Redesigning an antibody Fv against a sterol glucosyltransferase PH domain

The target is the PH domain of sterol 3-beta-glucosyltransferase from Leptosphaeria maculans.

Target sequence: DVSKTGYLSKRGRSKHNRYWFILRGDVLAYYTNPAELYFPRNRINLQYAISAEVLEPKRKGDEETSFVVTTDERTYQFKADSVASAREWVKSIQKVIF

Starting Fv sequence: VH: QVQLVQSGAEVKKPGASVKVSCKASGYTFEFHKTSWVRQAPGQGIEWMGWIFAFKNIINYAQKVQGRVTMTTDRSTSTAYMDLRSLRSDDTAVYYCARSPRDDVPVLNPAYATAVWGQGTTVTVSS VL: DVVMTQSPLSLPVTLGQPASISCRSSQSLVDGDDETNLNWFQQRPGQSPRRLIYKVSNRSSGVPDRFSGSGSGTDFTLKISRVEAEDVGFYYCMQKTHEPRTFGGGTKVEIK

Computed backbone of the complex, before any changes:
Amino acid sequence: DVSKTGYLSKRGRSKHNRYWFILRGDVLAYYTNPAELYFPRNRINLQYAISAEVLEPKRKGDEETSFVVTTDERTYQFKADSVASAREWVKSIQKVIF
Amino acid sequence: QVQLVQSGAEVKKPGASVKVSCKASGYTFEFHKTSWVRQAPGQGIEWMGWIFAFKNIINYAQKVQGRVTMTTDRSTSTAYMDLRSLRSDDTAVYYCARSPRDDVPVLNPAYATAVWGQGTTVTVSS
Amino acid sequence: DVVMTQSPLSLPVTLGQPASISCRSSQSLVDGDDETNLNWFQQRPGQSPRRLIYKVSNRSSGVPDRFSGSGSGTDFTLKISRVEAEDVGFYYCMQKTHEPRTFGGGTKVEIK
């Protein structure tokens, strides 16, 4: 049962990469684009997640469009297209965690 | 400051049980998997399982399933591993460990490294 | 969970000669950011494991250049170009692309 979808930029090795994300149950899967949903590029298992939160911007004046999801083994950083979108993603993921 | 401290050495007879404790300090232990491993003399590390207290998820290695119980006490930040029906081939040094949290933005550098307990020698002999 | 299979389980070696350890994963270890999160660990007798190699081929600080890692996808190799006496011990591969992270069963390296 899908609870949220949308574009997010996920922090990679040296840059953010923009993917289509689908939150279904306790799995956050992402895809190159929404037209090609047969195989995700990867999945994040939120079963082991402990928190999701909006990040304060590093520079004063920047918008709070970034958020982080922390699992027991790793932290994932994302950037949404707006402050509202970041907050909505965090709330949706928090419902899965808690 | 981050450490895992285990209970002392045990000598047991076949058929008995042993319960090893592992007290965590310097971090919020329930937000990490606590792994239990053992190493028999001259052998490699054998994974016994892990517990993720935050979600009450426990995974036991098949070789010891049915004989091991892993529990925690969140009020004392202590993990326990109880191994029953001991056999001579259970003689080993038992360790608890916390895996590092990798690929983390520097939100809490205390979690960037592995933490191992000092080990608990369990000897099973007649 | 991703299964990590190492071979050989026991590797008797001659000092000064090369050694090679294989690790195969049940799934591709390439993540969505095109990183391959395959690590190698060494455990010397009586010591806790230490990381030798991360992300397939990068040596950790203080690791001699006789250790090298290679591979891609599901097949990986740790090589020791000239085995020294201090290289005796156990070697483990580990993947952290997929949660939970999982380890290979280990390879015991010993001198013939």
């Amino acid at each position: 049962d899908v609870s949220k979808t949308g574009y997010l930029s996920k922090r990679g090795r040296s840059k953010h990469n923009r993917y289509w994300f689908i939150l279904r149950g306790d799995v956050l899967a992402y895809y190159t684009n929404p037209a090609e949903l047969y195989f995700p590029r990867n999945r994040i298992n939120l079963q082991y997640a402990i928190s999701a939160e909006v990040l304060e911007p590093k520079r004063k004046g920047d918008e709070e469009t970034s958020f982080v999801v922390t699992t027991d083994e790793r932290t994932y950083q994302f950037k949404a297209d707006s402050v509202a979108s970041a907050r909505e993603w965090v709330k949706s993921i928090q419902k899965v965690i808690f | 400051q981050v450490q895992l401290v285990q209970s002392g050495a045990e000598v047991k007879k076949p058929g008995a049980s042993v319960k090893v404790s592992c007290k965590a300090s310097g971090y919020t232990f329930e937000f990490h998997k606590t792994s239990w491993v053992r190493q028999a003399p001259g052998q490699g590390i054998e994974w016994m399982g892990w517990i993720f207290a935050f979600k009450n998820i426990i995974n036991y290695a098949q070789k010891v399933q049915g004989r091991v119980t892993m529990t925690t006490d969140r009020s004392t930040s202590t993990a326990y591993m109880d191994l029953r029906s001991l056999r001579s081939d259970d003689t080993a040094v038992y360790y608890c460990a916390r895996s590092p949290r990798d690929d983390v933005p520097v939100l809490n550098p205390a979690y960037a490294t592995a933490v191992w307990g000092q080990g608990t020698t369990v000897t099973v002999s007649s | 969970d991703v299964v990590m299979t190492q071979s050989p389980l026991s590797l008797p070696v001659t000092l000064g000669q090369p050694a090679s350890i294989s690790c195969r994963s049940s799934q591709s270890l390439v993540d969505g950011d095109d990183e391959t999160n395959l690590n190698w660990f060494q455990q010397r007798p009586g010591q806790s494991p230490r990381r030798l190699i991360y992300k397939v081929s990068n040596r950790s600080s203080g690791v001699p250049d006789r250790f090298s890692g290679s591979g891609s996808g599901t097949d990986f190799t740790l090589k020791i170009s000239r085995v020294e006496a201090e290289d005796v011990g156990f070697y483990y591969c580990m993947q952290k692309t997929h949660e939970p992270r999982t380890f290979g069963g280990g390879t015991k390296v010993e001198i013939k």

All structures and binding effects described here are computed, not measured.

Trial 1 makes H:F54Y/H:V104T/L:D33E (H: and L: mark the binder's heavy and light chains, each numbered sequentially; target residues have no prefix). Initially, H:F54 rests on I50, I97 and F98, H:V104 grazes T75, and L:D33 forms a salt bridge with K10. Against the running best, here the starting design, this set likely loses heavily on binding and is dropped. L:E33 adds a salt bridge to R74, but H:Y54 retains only I50, and neighboring H:K55 loses its hydrogen bond to the I97 backbone. A hydroxyl may suit this hydrophobic patch poorly, though that substitution is not tested alone.

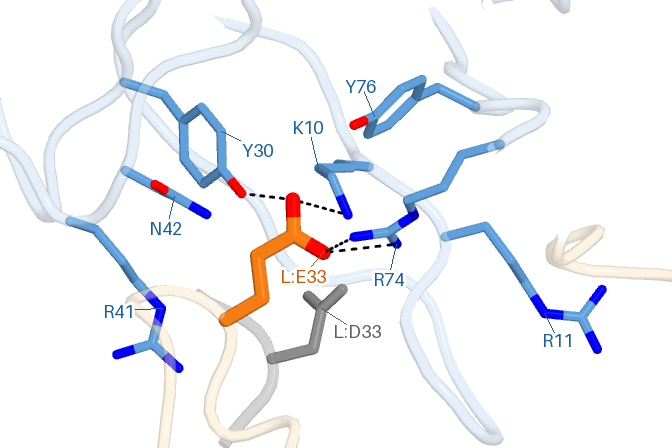
L:D33E near K10, Y30, N42 and R74, with the old side chain gray, the new one orange and target residues blue. Dashes in these pictures mark polar contacts in a single prediction; the discussion ignores those that don't recur across predictions.

Trial 2 makes H:R101Y/L:D33L/L:D34L. H:R101 hydrogen-bonds to the backbone of T71 and D72, while the aspartates pair with K10 and R41, respectively. Modeling suggests that the binder loses much of its affinity, so the starting design stays. The pose shifts, both salt bridges vanish, and H:Y101 keeps the bond to T71 but not D72. Leucine cannot complement the target's positive charges, which plausibly contributes.

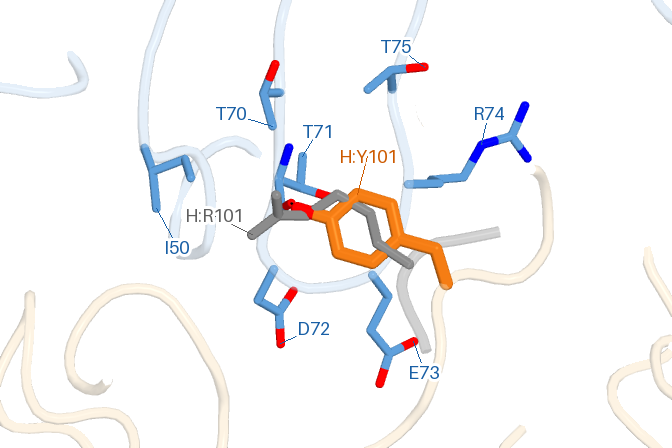
H:R101Y beside T71, D72, E73 and R74.

Trial 3 makes L:R101Y alone, replacing a light-chain arginine that forms a salt bridge with E73. Should the binder carry this tyrosine, its affinity is expected to rise, and the variant becomes the running best. L:Y101 hydrogen-bonds to E73, and H:D103 gains a bond to the T75 backbone. A neutral donor apparently serves well here, perhaps because H:K33 already offers E73 a positive charge.

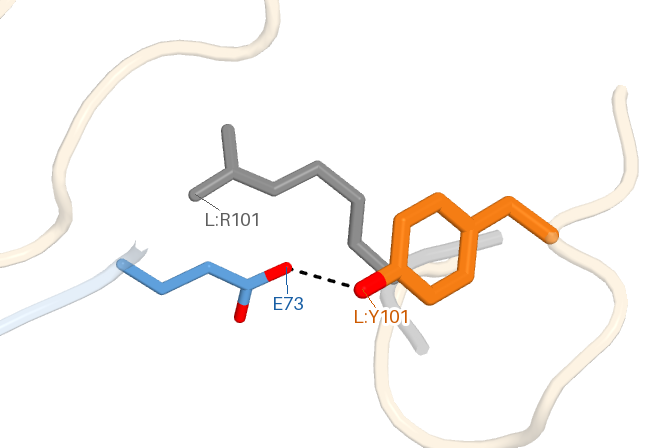
L:R101Y beside E73, with the old binder laid onto the new pose.

Trial 4 makes H:F52H/L:G32Y/L:Y101R. H:F52 lies against Y48, I50 and D72, L:G32 skims R41 and N42, and L:Y101 bonds to E73. Computationally, this binder compares very unfavorably with the running best and is discarded. No reliable pose emerges, so its contacts cannot be read. The set reverses the previous gain, and it may also suffer from a more polar ring against Y48 or from bulk in place of glycine.

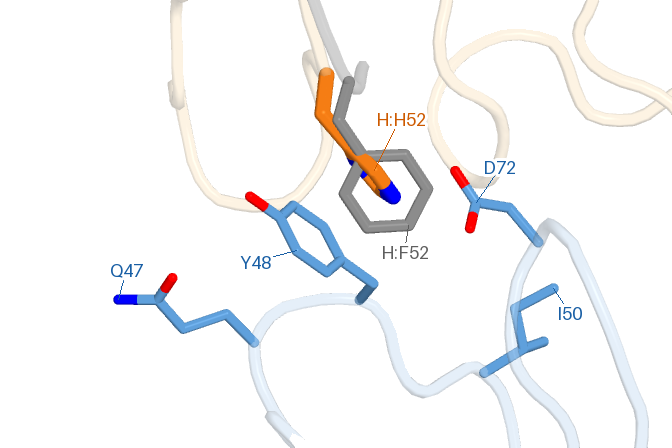
H:F52H among Q47, Y48, I50 and D72.

Trial 5 makes H:F31Y/L:D31E/L:D34N. H:F31 sits on I50, L:D31 lightly contacts N42, and L:D34 pairs with R41. Predicted affinity turns out lower, and the running best stands. H:Y31 still meets I50 and the L:E31 backbone bonds to N42, but neutral L:N34 gives up the R41 salt bridge. That loss is a plausible cost, although the substitutions cannot be separated.

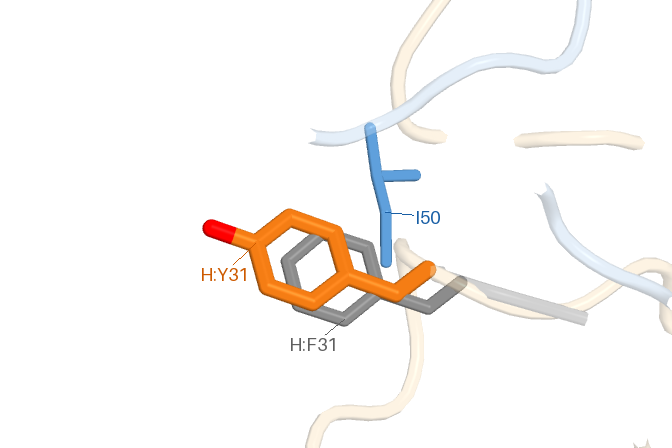
H:F31Y next to I50.

Trial 6 makes H:F52T/H:D102Y/L:Y101R. H:F52 covers Y48, I50 and D72. Both other residues bond to E73, H:D102 doing so backbone to backbone despite the nearby like charge. The set is predicted to weaken affinity greatly and is not kept. No dependable binding arrangement is found. Any relief of charge repulsion seems outweighed, possibly by losing the ring at H:52 and the favorable tyrosine at L:101.

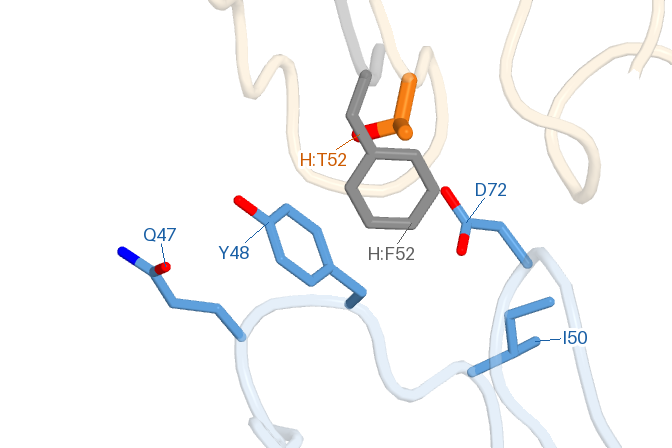
H:F52T facing Y48, I50 and D72.

Trial 7 makes H:Y111W, at a CDR-H3 position with no persistent target contact. Against the running best, the substitution likely loses on binding, so tyrosine stays. The tryptophan finds no lasting contact either, and the contacts do not explain the decline.

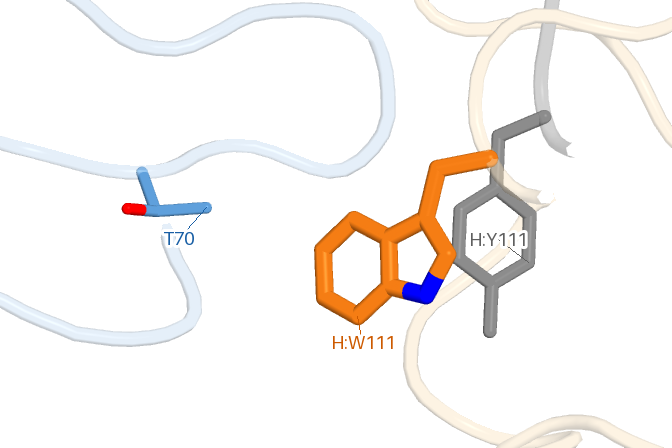
H:Y111W shown with T70.

Trial 8 makes H:H32F, replacing a CDR-H1 histidine that only brushes D72. Modeling suggests that the binder loses affinity, and the substitution is set aside. Phenylalanine touches D72 just as lightly. A nonpolar ring may be less suitable near this acid, but the contacts offer no clear cause.

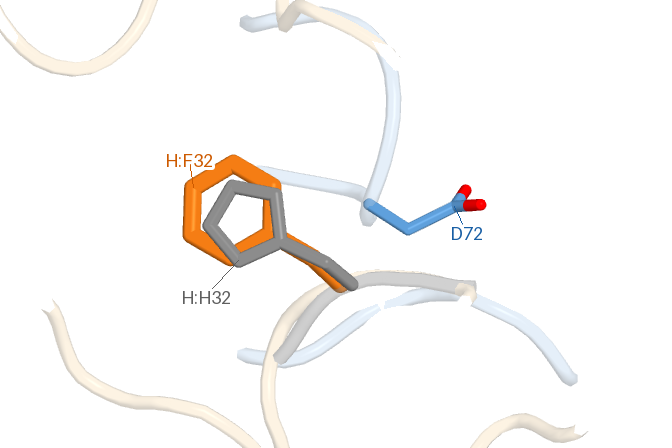
H:H32F near D72.

Trial 9 makes H:F31L/H:K55G/L:D33N. H:F31 contacts I50, H:K55 leans on I97 and bonds to its backbone, and L:D33 pairs with K10 while bonding to Y30 and N42. Should the binder carry this set, its affinity is expected to fall sharply, so nothing is carried forward. The variant cannot be placed with confidence. Glycine has no side chain to reach I97 and asparagine has no charge for K10, so separate anchors may be weakened together.

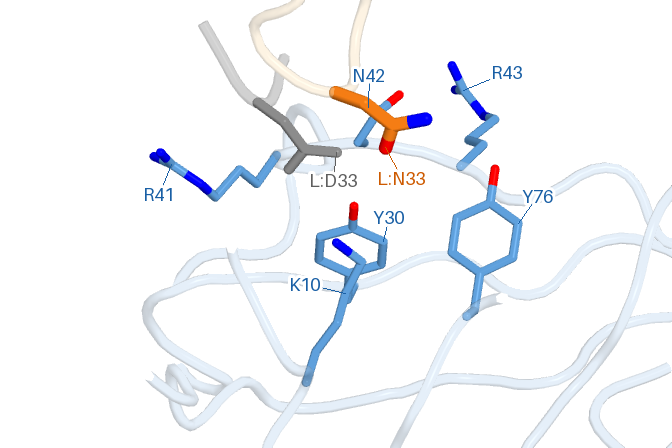
L:D33N near K10, Y30 and N42, with the variant laid onto the earlier design's pose.

Trial 10 makes H:F54E/H:R101S/L:K96L. H:F54 occupies the patch formed by I50, I97 and F98. H:R101 bonds to T75 and the backbone of T71, D72 and R74, while L:K96 grazes E73. Computationally, this binder fares far worse than the running best and is rejected. Its pose is uncertain, but a carboxylate would probably be costly on a hydrophobic patch, and serine may be too short to span the T71 to T75 segment.

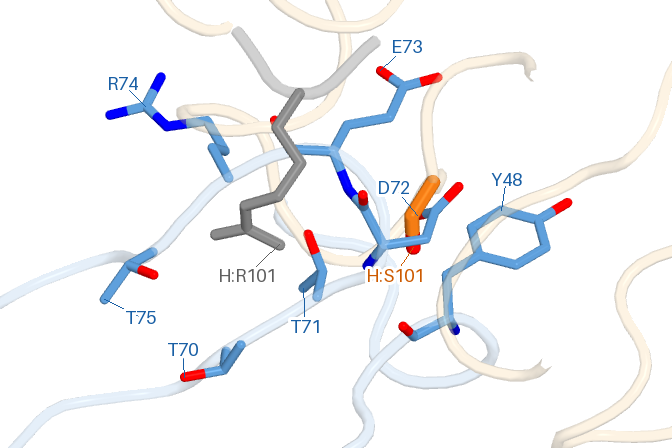
H:R101S beside T71, D72, R74 and T75, with the variant laid onto the earlier design's pose.

Trial 11 makes H:K55R/L:G32R/L:K96E. H:K55 holds I97, L:G32 lies at the edge of R41 and N42, and L:K96 just reaches E73. Predicted affinity turns out much lower, leaving the running best in place. There is no trustworthy pose to inspect. Repulsion is a reasonable guess, since the earlier geometry would put L:R32 near R41 and L:E96 near E73.

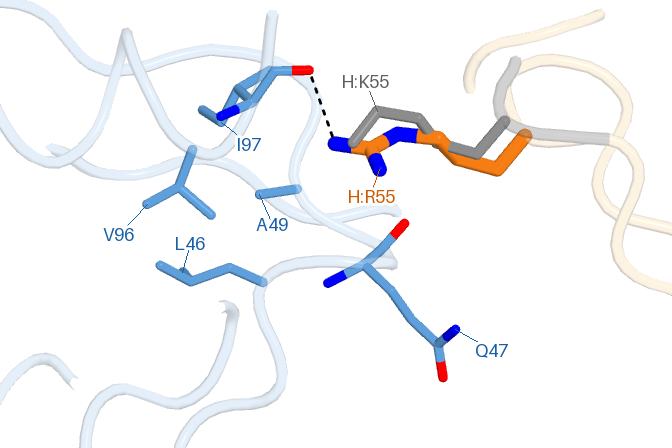
H:K55R near L46, Q47 and I97.

Trial 12 makes H:H32D/H:F52E/H:F54V. H:H32 brushes D72, H:F52 meets Y48, I50 and D72, and H:F54 meets I50, I97 and F98. The prediction for this set is much weaker affinity, and it is dropped. No convincing complex is obtained. The likely problems are new acids close to D72 and the removal of aromatic rings that covered hydrophobic surface.

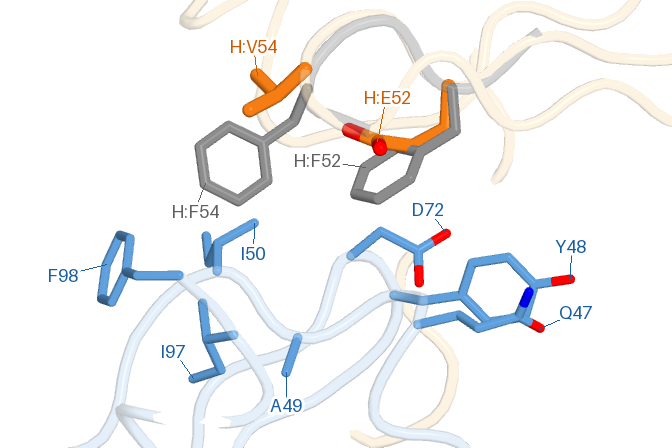
H:F52E/H:F54V near Y48, I50, D72, I97 and F98, with the variant laid onto the earlier design's pose.

Trial 13 makes H:P100A/H:R101N/H:Y111W, all in CDR-H3. Of the old residues, only H:R101 consistently engages the target, along T71 to T75. Against the running best, this set likely wins on binding, and all three substitutions are carried forward. H:N101 preserves the bonds to T75 and the backbone of T71 and R74. H:W111 now settles against I50, T70 and D72, while H:H32 and H:K33 gain contacts with D72 and H:S99 bonds to E73. Because H:Y111W alone is unfavorable, its effect may depend on context: removing proline or shortening H:101 could let the large ring reach the target.

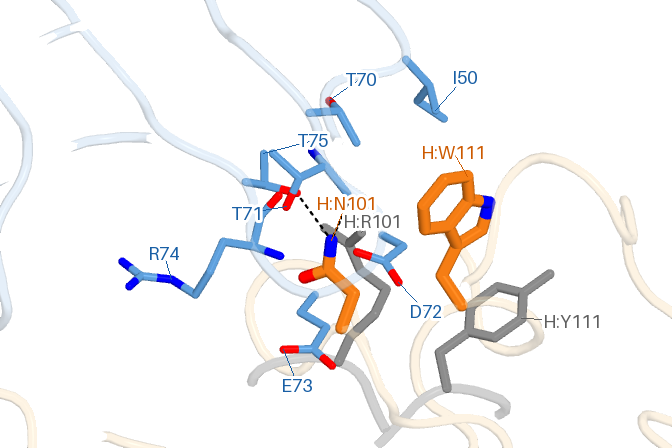
H:R101N/H:Y111W with I50 and the T70 to T75 segment.

Trial 14 makes H:W111E/L:G32N/L:D34E. H:W111 rests on I50, T70 and D72, while R41 bonds to the L:G32 backbone and pairs with L:D34. Modeling suggests that the binder roughly retains its affinity, and the running best is unchanged. H:E111 leaves the target and L:E34 loses the salt bridge. However, L:N32 bonds to N42, and L:D33 gains a backbone bond with R13 and a salt bridge with R74. These light-chain gains may offset the losses.

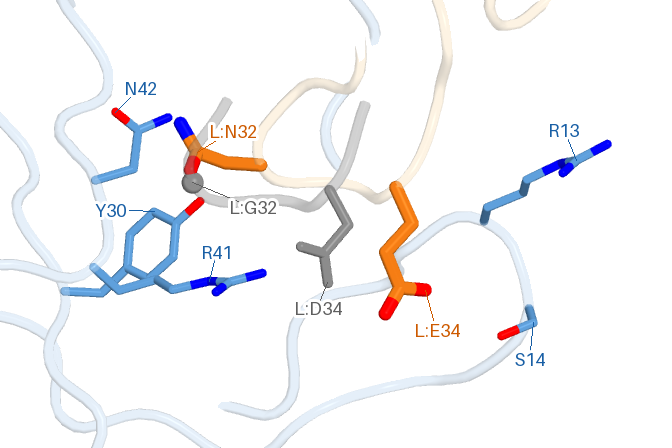
L:G32N/L:D34E near R13, S14, R41 and N42.

Trial 15 makes H:K33R/H:F52M/H:N101Y. H:K33 forms salt bridges with D72 and E73, H:F52 lies on Y48 and I50, and H:N101 bonds to T71, R74 and T75. Should the binder carry this set, its affinity is expected to drop steeply, so it is not adopted. Arginine preserves the salt bridges, but methionine loses I50 and tyrosine loses the bonds to R74 and T75. Together with trial 2, this suggests that a ring at H:101 poorly matches the segment's hydrogen-bonding groups, though neither trial isolates it.

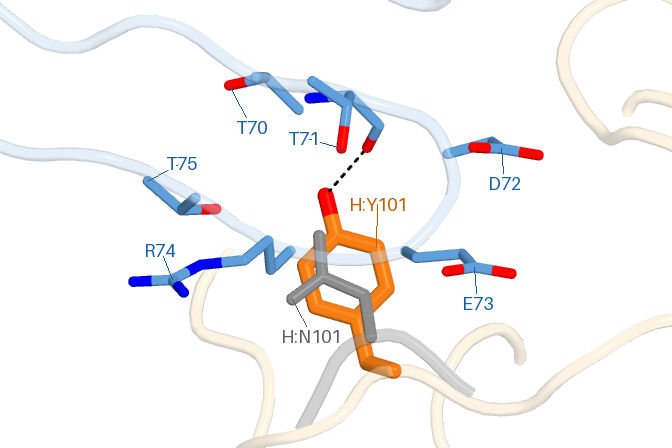
H:N101Y alongside T71, D72, R74 and T75.

Trial 16 makes H:K33H/H:F52W/H:V104T. H:K33 pairs with D72 and E73, H:F52 contacts Y48 and I50, and H:V104 rests on T75. Computationally, this binder binds far less favorably than the running best and is discarded. H:T104 keeps its contact, but H:H33 offers hydrogen bonds in place of salt bridges. H:W52 stays on Y48 and I50, while nearby H:F54 loses I97 and F98. Weaker charge pairing and crowding by the larger ring could both contribute.

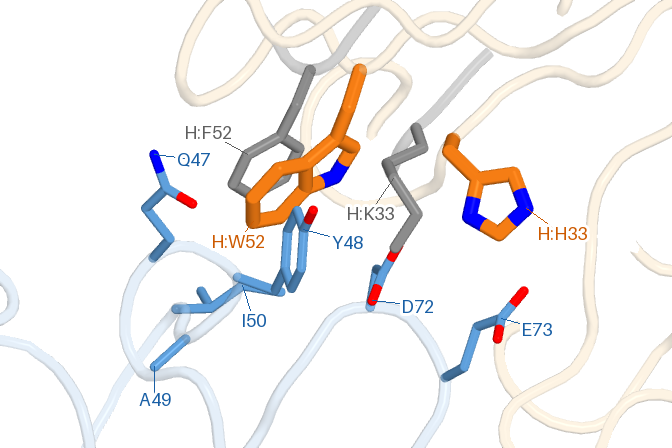
H:K33H/H:F52W among Y48, I50, D72 and E73.

Trial 17 makes H:A100F/L:D34E/L:Y101F. H:A100 skims D72 and E73, L:D34 pairs with R41, and L:Y101 touches and hydrogen-bonds to E73. Predicted affinity turns out about the same, so the running best stays. H:F100 remains peripheral, L:E34 keeps the salt bridge this time, and L:F101 still lies against E73 without the hydrogen bond. The ring at L:101 may therefore matter more than its hydroxyl.

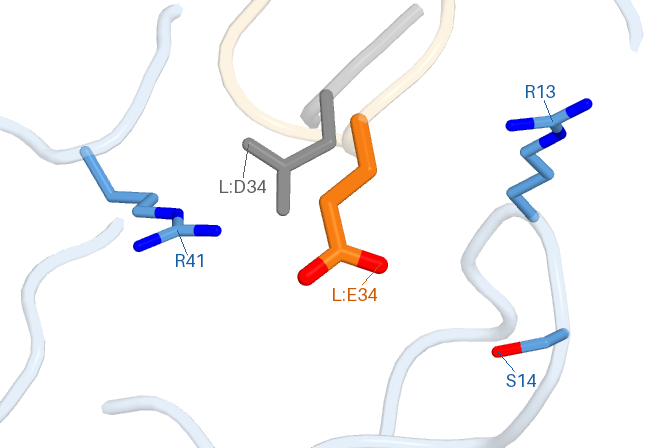
L:D34E near R13, S14 and R41.

Trial 18 makes H:I58T/H:L107P/L:E35Y. Neither heavy-chain residue has a lasting target contact, and L:E35 lies against R13. The set is predicted to improve affinity and becomes the running best. L:Y35 bonds to the G12 backbone and spreads across G12, R13 and R74. H:T58 stays off the target and H:P107 only grazes T70, but the backbones of H:V104 and H:P105 gain bonds to R11 and T75, respectively. The tyrosine's broader contact and a CDR-H3 reshaped by proline may both help.

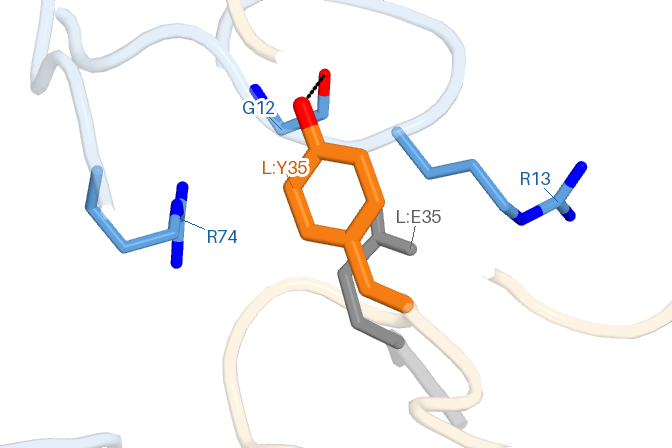
L:E35Y with G12, R13 and R74.

The overall best design carries H:I58T/H:P100A/H:R101N/H:L107P/H:Y111W/L:E35Y/L:R101Y and is predicted to bind far better than the starting Fv.

Final sequence: VH: QVQLVQSGAEVKKPGASVKVSCKASGYTFEFHKTSWVRQAPGQGIEWMGWIFAFKNITNYAQKVQGRVTMTTDRSTSTAYMDLRSLRSDDTAVYYCARSANDDVPVPNPAWATAVWGQGTTVTVSS VL: DVVMTQSPLSLPVTLGQPASISCRSSQSLVDGDDYTNLNWFQQRPGQSPRRLIYKVSNRSSGVPDRFSGSGSGTDFTLKISRVEAEDVGFYYCMQKTHEPYTFGGGTKVEIK

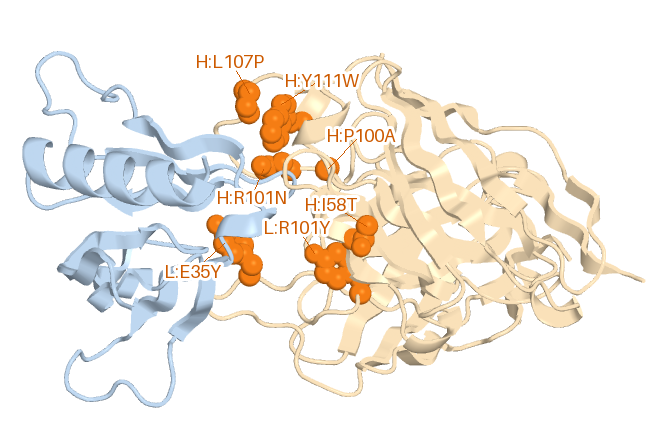
The whole final complex, with the target pale blue, the binder pale orange and side chains that differ from the start as orange spheres.

The predictions favor a binder that covers the target's hydrophobic surface with aromatic rings: H:F31, H:W50 and H:F52 around Y48 and I50, and H:F54 reaching I97 and F98, supported by H:K55. Every set that changes H:F52 or H:F54 fares far worse, although neither is changed alone. Tryptophan at H:111 extends this cover when accompanied by H:A100 and H:N101.

At the target's acidic loop, the predictions favor lysine at H:33 for D72, lysine at L:96 and an aromatic ring at L:101 for E73, and a compact amide at H:101 to bond along T71 to T75. On the basic side, they favor acids at L:33 and L:34 for K10 and R41, with L:34 tolerating glutamate, and tyrosine at L:35 against G12, R13 and R74. They argue against combinations that put polar groups on the hydrophobic patch, strip these acids of their charge, or add like charges beside D72, E73 or R41.